# An antibody Fv against a DUF5348 protein

The starting design is an antibody Fv whose loops sit across strands and loops of a DUF5348 domain-containing protein from Paenibacillaceae.

Target: MKRQKTVIEGRVAYDVENDEWVMYIEDGFVYMGDLYAAVNRRLAAAGEPPLVAGDELEVKLRRAGTG

Starting design: VH: EVQLVESGGGLVQPGGSLRLSCAASGFTFGSFLAHWVRQAPGKGLEWVASISKSGSKTYYADSVKGRFTISADTSKNTAYLQMNSLRAEDTAVYYCARGDGPYGLAYWGQGTLVTVSS VL: DIQMTQSPSSLSASVGDRVTITCRASQSRFIIVAWYQQKPGKAPKLLIYSNTNLQSGVPSRFSGSRSGTDFTLTISSLQPEDFATYYCQQAQSPPKTFGQGTKVEIK

Co-folded model of the target and the binder:
Amino acid sequence: MKRQKTVIEGRVAYDVENDEWVMYIEDGFVYMGDLYAAVNRRLAAAGEPPLVAGDELEVKLRRAGTG
Amino acid sequence: EVQLVESGGGLVQPGGSLRLSCAASGFTFGSFLAHWVRQAPGKGLEWVASISKSGSKTYYADSVKGRFTISADTSKNTAYLQMNSLRAEDTAVYYCARGDGPYGLAYWGQGTLVTVSS
Amino acid sequence: DIQMTQSPSSLSASVGDRVTITCRASQSRFIIVAWYQQKPGKAPKLLIYSNTNLQSGVPSRFSGSRSGTDFTLTISSLQPEDFATYYCQQAQSPPKTFGQGTKVEIK
Repeated sequence: MKRQKTVIEGRVAYDVENDEWVMYIEDGFVYMGDLYAAVNRRLAAAGEPPLVAGDELEVKLRRAGTG
Repeated sequence: EVQLVESGGGLVQPGGSLRLSCAASGFTFGSFLAHWVRQAPGKGLEWVASISKSGSKTYYADSVKGRFTISADTSKNTAYLQMNSLRAEDTAVYYCARGDGPYGLAYWGQGTLVTVSS
Repeated sequence: DIQMTQSPSSLSASVGDRVTITCRASQSRFIIVAWYQQKPGKAPKLLIYSNTNLQSGVPSRFSGSRSGTDFTLTISSLQPEDFATYYCQQAQSPPKTFGQGTKVEIK
């Protein structure tokens, strides 16, 4: 099993000025775009409510296998 | 080249009204996003108002809420600040500014002076 | 609302000095700060966005950093054109409050 590591932590928020969902990260931000919808589809499939402002996400890297 | 030009400042008595305009050029239009920032003589910067990219949401500093209204007309590439019930403490240079949300305000006009005095 | 407390209010420095200006936010994580320079009679100019990113056209002697709730603007080697007033701003969401300003004066 390949080792995972967290490469980004972020807090979900709504950028009210640009009317877009965003993830604030340590020294910046990222607009979520299609990721917002994809996460919510996964949550709905699990019977969970959609993302809300204040939720935190982690992006984890798993390297492709050698060989 | 992106340019912002404010106009509409002047001398007005307490209780009076003024409408400031901020004409923009060099943008691909379809966005209402704009900010007003003021600076009283010899003082620091104070954020006053913002209008969202879609135009559907407006935000105001507590000091002006209920008296000032921000708006924009995308067909004229212009943002406005309607200032009513003006007070002496509203005396300031008013700047319009623009940027993308959390990126900060990359574009500023030259400012227009509003003096509220008897 | 996020409060920004800027210090010092003024400082005197010589050309070539390293200058450091600090803003403290009232909240601890995921805060977005911008830094501006303003010369008398001119509009502010954006220097740093998203805490650490240098705006296009700004000299590399300017840098931004964060440690916890403390946000810092540094000028590594002060130049004659850098004598101005500097402001931080909470740039994340309204109310987009500014710090009180720091006037950098020639010694």

All structures and binding changes here are computed predictions, not observations. Numbering is sequential along each chain, and residues marked heavy or light are the binder's.

Heavy L33, heavy S52 and light K96 gather around target E17, while heavy K57 pairs with target D19. Light F30 lies across target E9 to R11 and Y24 to E26, and light R66 pairs with target E26 and D27. This design is our first reference for comparison.

## Mutant 1

We change S to P at heavy 56, I to F at light 32 and S to R at light 50. The isoleucine rests on target Y24 and G28; both serines only graze the target. What happens to complex formation?

Prediction: It is strongly disfavoured, and no reliable pose emerges. The larger light-chain residues may crowd the target, though the proline could also contribute.

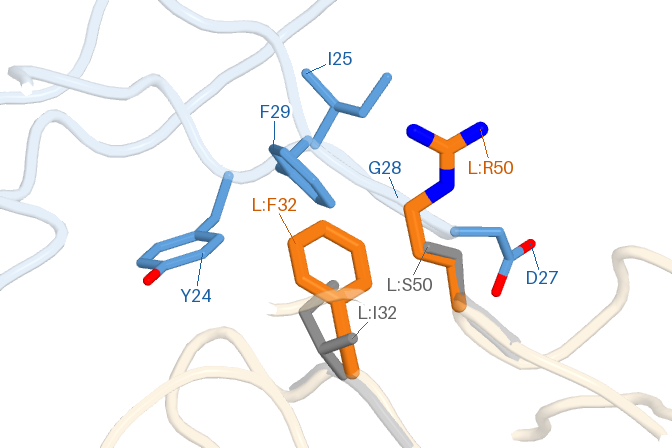
Light I to F at 32 and S to R at 50, overlaid on the reference near target Y24 and F29, with old side chains gray, new ones orange and target residues blue. Throughout, dashed lines are the polar contacts of just the one model drawn; the text goes by what most predictions agree on, which may be fewer bonds.

## Mutant 2

Now take S to Y at heavy 52, F to I at light 30 and K to Y at light 96. The serine and lysine meet target E17; the phenylalanine spans two strands. Is binding impaired?

Prediction: Yes, severely. Without a dependable pose, we can only suspect the lost charge and aromatic ring.

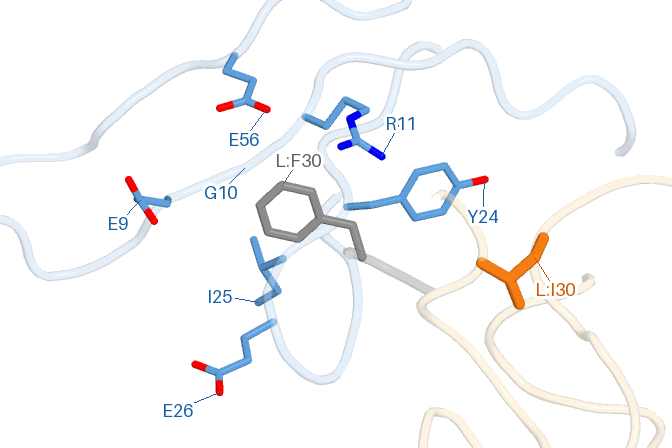
Light F to I at 30, overlaid on the reference near target R11 and Y24.

## Mutant 3

Consider Y to W at heavy 103, T to D at light 52 and K to H at light 96. The originals touch target F29, D27 and E17, respectively. Does binding drop?

Prediction: Yes, it drops. The pose is uncertain, but aspartate may repel target D27, and mostly neutral histidine is a poor salt-bridge partner.

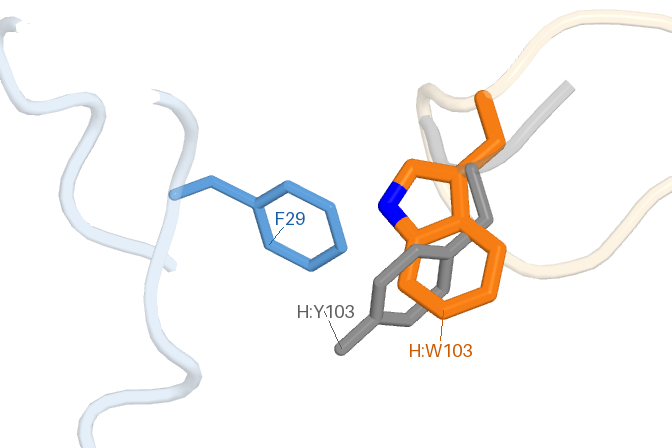
Heavy Y to W at 103, beside target F29.

## Mutant 4

Try F to Y at light 30, on the strands, and S to D at light 50, which skims target D27 to F29. True or false: this costs binding.

Prediction: True, much is lost, and no pose is convincing. The hydroxyl may fit poorly, or the new acid may repel target D27.

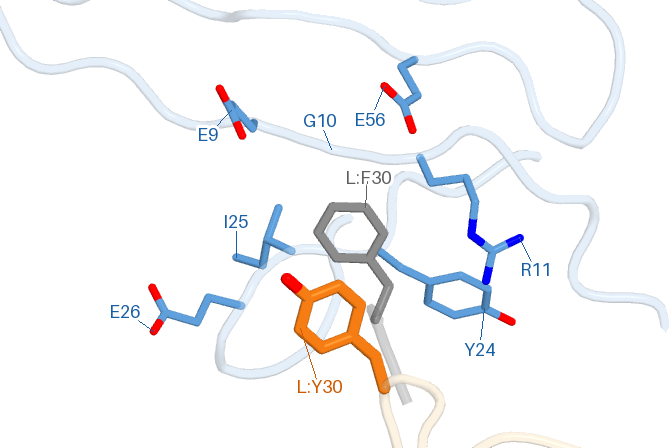
Light F to Y at 30, beside target E9 to R11.

## Mutant 5

We combine S to A at heavy 52, Y to F at heavy 103 and F to H at light 30. The originals contact target E17, F29 and the strands, respectively. How does complex formation respond?

Prediction: It is heavily disfavoured, leaving no trustworthy contacts. Polar histidine may pack less well than phenylalanine, but two hydroxyls also disappear.

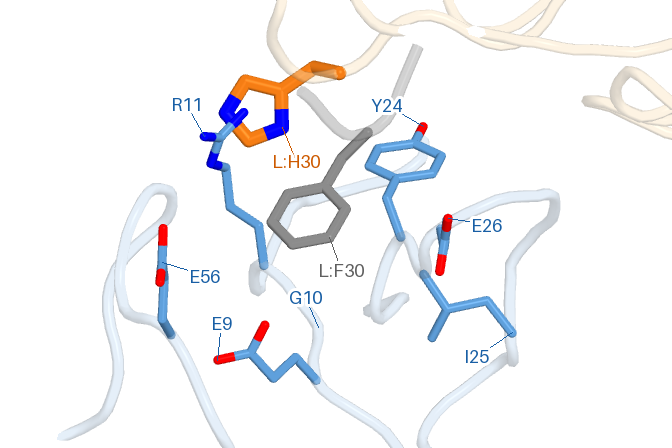
Light F to H at 30, overlaid on the reference near target Y24 to E26.

## Mutant 6

F to Y at light 30 returns, with S to Y at light 50 and N to Q at light 53, both at the edge of target D27. Does binding suffer?

Prediction: Yes, greatly, with no settled pose. Suspicion of light 30 grows, although no mutant changes it alone.

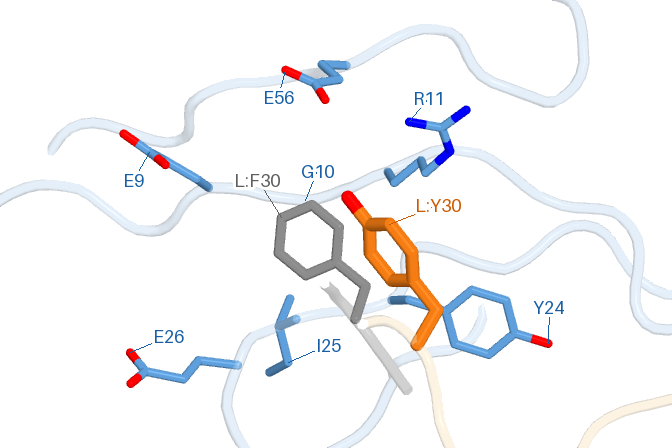
Light F to Y at 30, near target G10 and I25.

## Mutant 7

Judge I to L at light 32 with Q to N at light 92. Both originals lean on target Y24, the glutamine adding a backbone hydrogen bond. Does binding fall?

Prediction: No, it climbs, and this becomes the reference. Light L32 keeps the old contacts and also reaches target D27 and F29, while light N92 preserves the bond. Leucine's different branching may fit better, though either edit could be responsible.

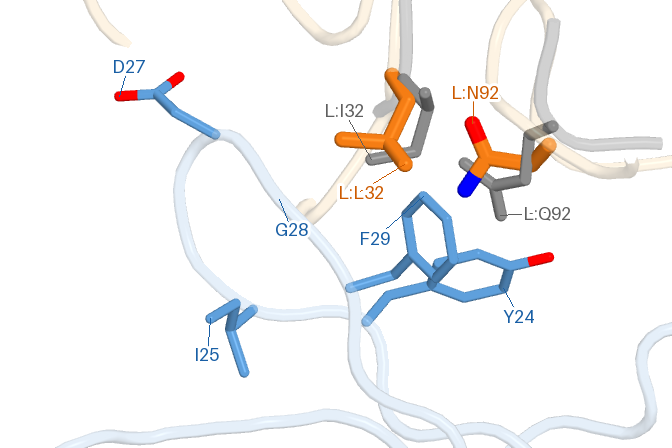
Light I to L at 32 and Q to N at 92, near target Y24 and F29.

## Mutant 8

Take R to E at light 29 and P to R at light 94. The arginine pairs with target E9 and E56; the proline touches target V16. True or false: binding weakens.

Prediction: True, sharply. No credible pose remains, but putting an acid among acids plausibly turns attraction into repulsion.

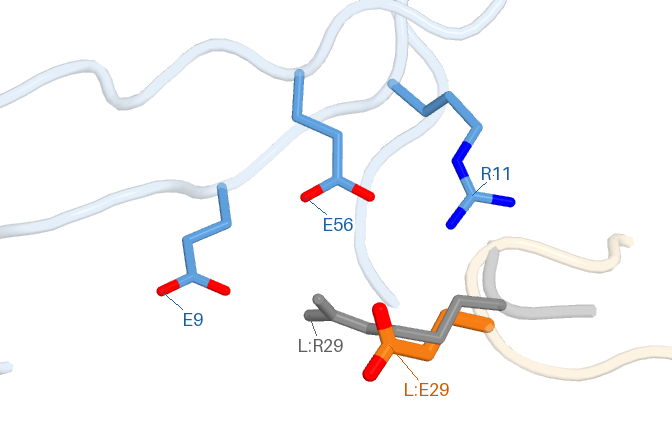
Light R to E at 29, near target E9, R11 and E56.

## Mutant 9

We change Y to T at heavy 59, S to V at light 50 and S to E at light 93. The first position rests on target V16, the second brushes target D27 and F29, and the third has no steady partner. What follows for complex formation?

Prediction: It is favoured, so all three edits enter the reference. Light V50 settles against target F29, and light E93 forms a salt bridge with target R11. These gains presumably outweigh looser contact at heavy T59 and light N51, and a lost backbone bond at light R29.

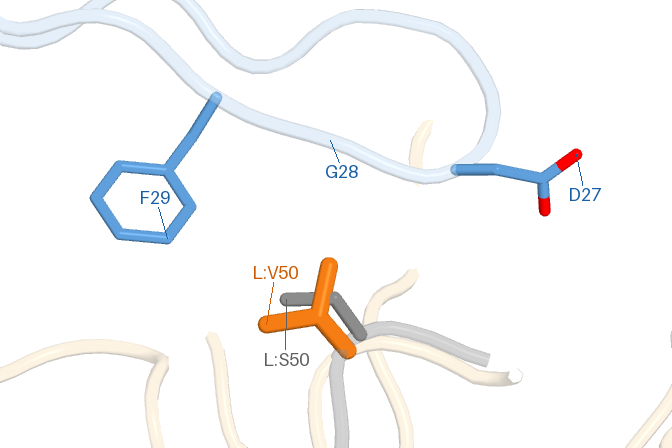
Light S to V at 50, beside target D27 to F29.

## Mutant 10

Consider S to D at heavy 54 and N to L at light 92, which hydrogen-bond to target D19 and Y24, respectively. Do the edits impair binding?

Prediction: Yes. Light L92 touches target D15 and Y24, but both positions lose their hydrogen bonds, and heavy D54 faces the like charge of target D19. Either effect could explain the decline.

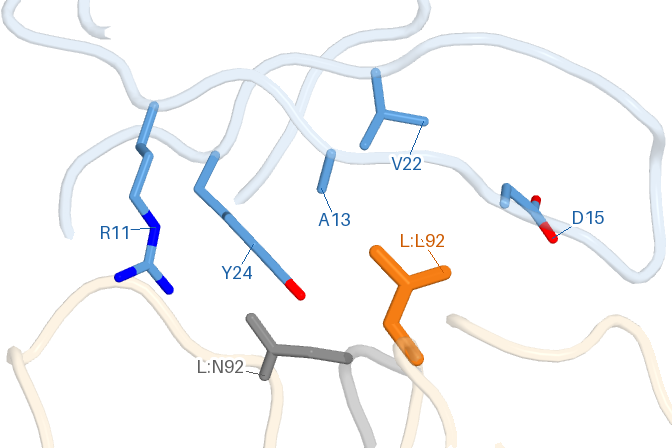
Light N to L at 92, near target D15 and Y24.

## Mutant 11

Judge S to Y at heavy 56, E to I at light 93 and K to T at light 96. The serine grazes target D19; the others pair with target R11 and E17. Does binding drop?

Prediction: Yes, steeply, and the pose is unresolved. Removing both salt bridges is a plausible cause.

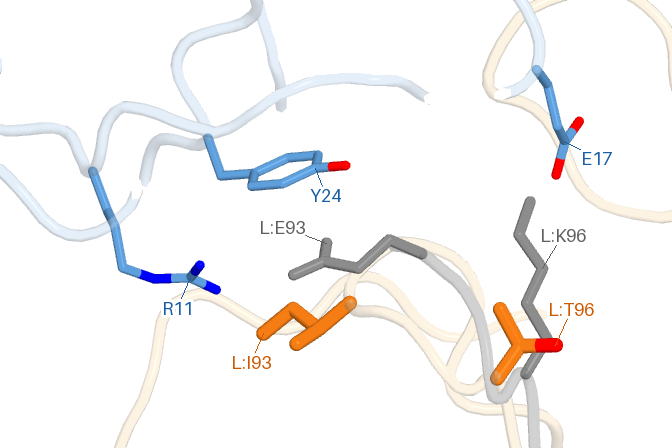
Light E to I at 93 and K to T at 96, overlaid on the reference near target R11 and E17.

## Mutant 12

Try F to N at light 30, across the strands, and I to K at light 31, which scarcely reaches target R11. True or false: binding is lost.

Prediction: True, to a large degree, with no reliable pose. Asparagine probably cannot replace the broad ring, and lysine may repel target R11.

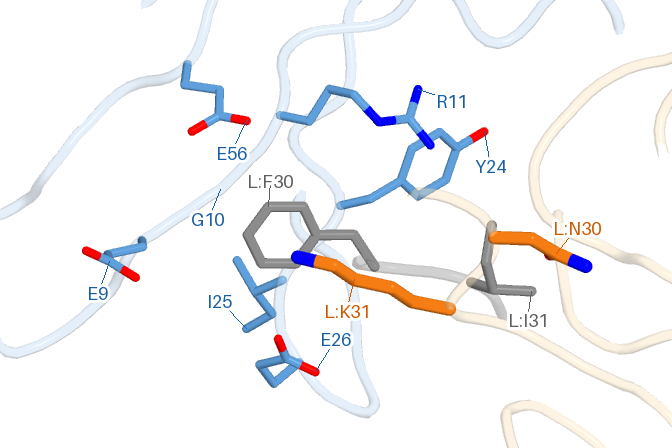
Light F to N at 30 and I to K at 31, overlaid on the reference near target R11 and Y24.

## Mutant 13

We change Y to G at heavy 103 and N to D at light 92, which contact target F29 and Y24, respectively. How does complex formation fare?

Prediction: It is strongly disfavoured, and placement is uncertain. Glycine presumably gives up aromatic packing, while aspartate brings negative charge to an acidic surface.

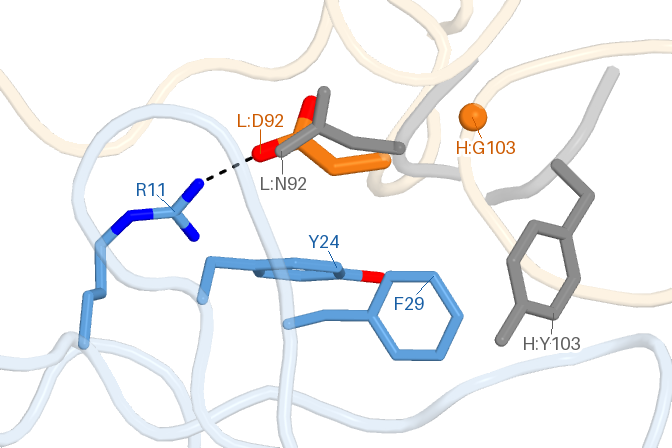
Heavy Y to G at 103 and light N to D at 92, near target F29 and Y24.

## Mutant 14

Take L to S at heavy 33 and K to R at light 96. The leucine lies against target E17, and the lysine pairs with its charge. Is binding impaired?

Prediction: No, it improves, and both edits join the reference. Heavy S33 adds a hydrogen bond to target E17, and light R96 keeps the salt bridge, probably suiting the carboxylate better. Target R11 regains its backbone bond with light R29 but loses its bridge to light E93.

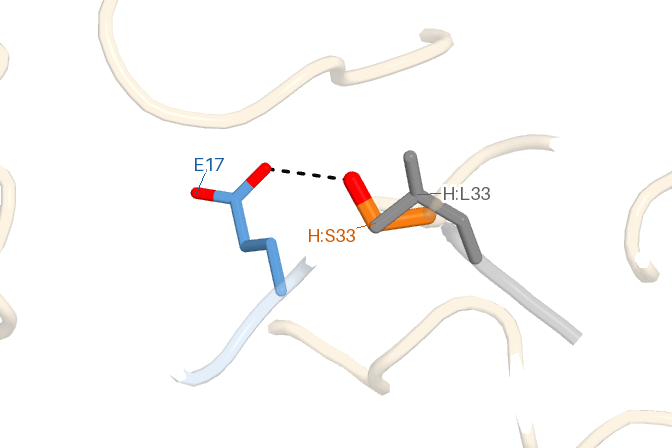
Heavy L to S at 33, beside target E17.

## Mutant 15

Judge H to K at heavy 35 and N to H at light 51, which hydrogen-bond to target E17 and D27, respectively. Does binding fall?

Prediction: Yes, a long way. Yet heavy K35 forms a salt bridge with target E17, and light H51 keeps its bond. Other contacts shift both ways and do not clearly explain the loss.

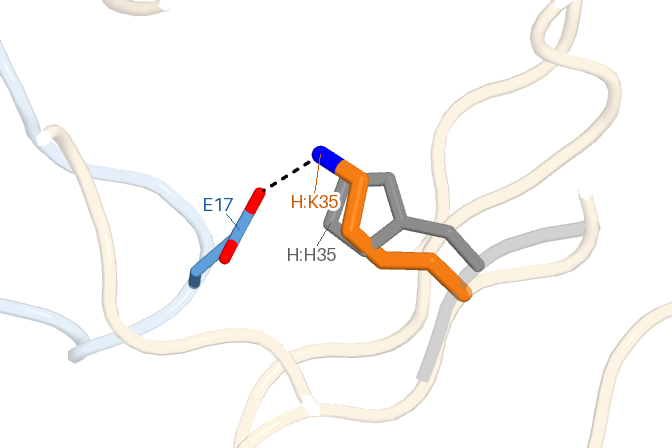
Heavy H to K at 35, beside target E17.

## What this target wants

Mutant 14, carrying the edits of mutants 7 and 9, is the best design and is predicted to bind far better than the start.

Final design: VH: EVQLVESGGGLVQPGGSLRLSCAASGFTFGSFSAHWVRQAPGKGLEWVASISKSGSKTTYADSVKGRFTISADTSKNTAYLQMNSLRAEDTAVYYCARGDGPYGLAYWGQGTLVTVSS VL: DIQMTQSPSSLSASVGDRVTITCRASQSRFILVAWYQQKPGKAPKLLIYVNTNLQSGVPSRFSGSRSGTDFTLTISSLQPEDFATYYCQQANEPPRTFGQGTKVEIK

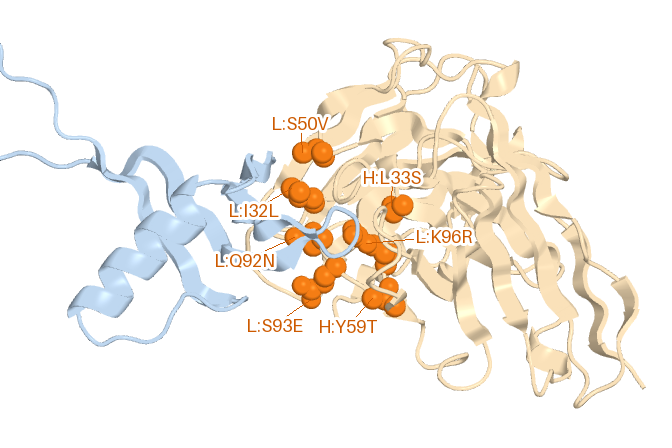
The final complex, with target pale blue, binder pale orange and side chains changed from the start as orange spheres.

The predictions favour hydrogen-bond donors and positive charges facing the target's acids: heavy S33, heavy H35 and light R96 at E17, heavy S54 and K57 at D19, and light R29 and R66 near E9, E26 and D27. They also favour phenylalanine at light 30, medium aliphatic residues at light 32 and 50, tyrosine at heavy 103, and a neutral amide at light 92.

They discourage acids beside target acids, losing the charge at light 96, and replacing light F30. An extra salt bridge does not guarantee a gain. Because every mutant combines edits, each preference remains an inference.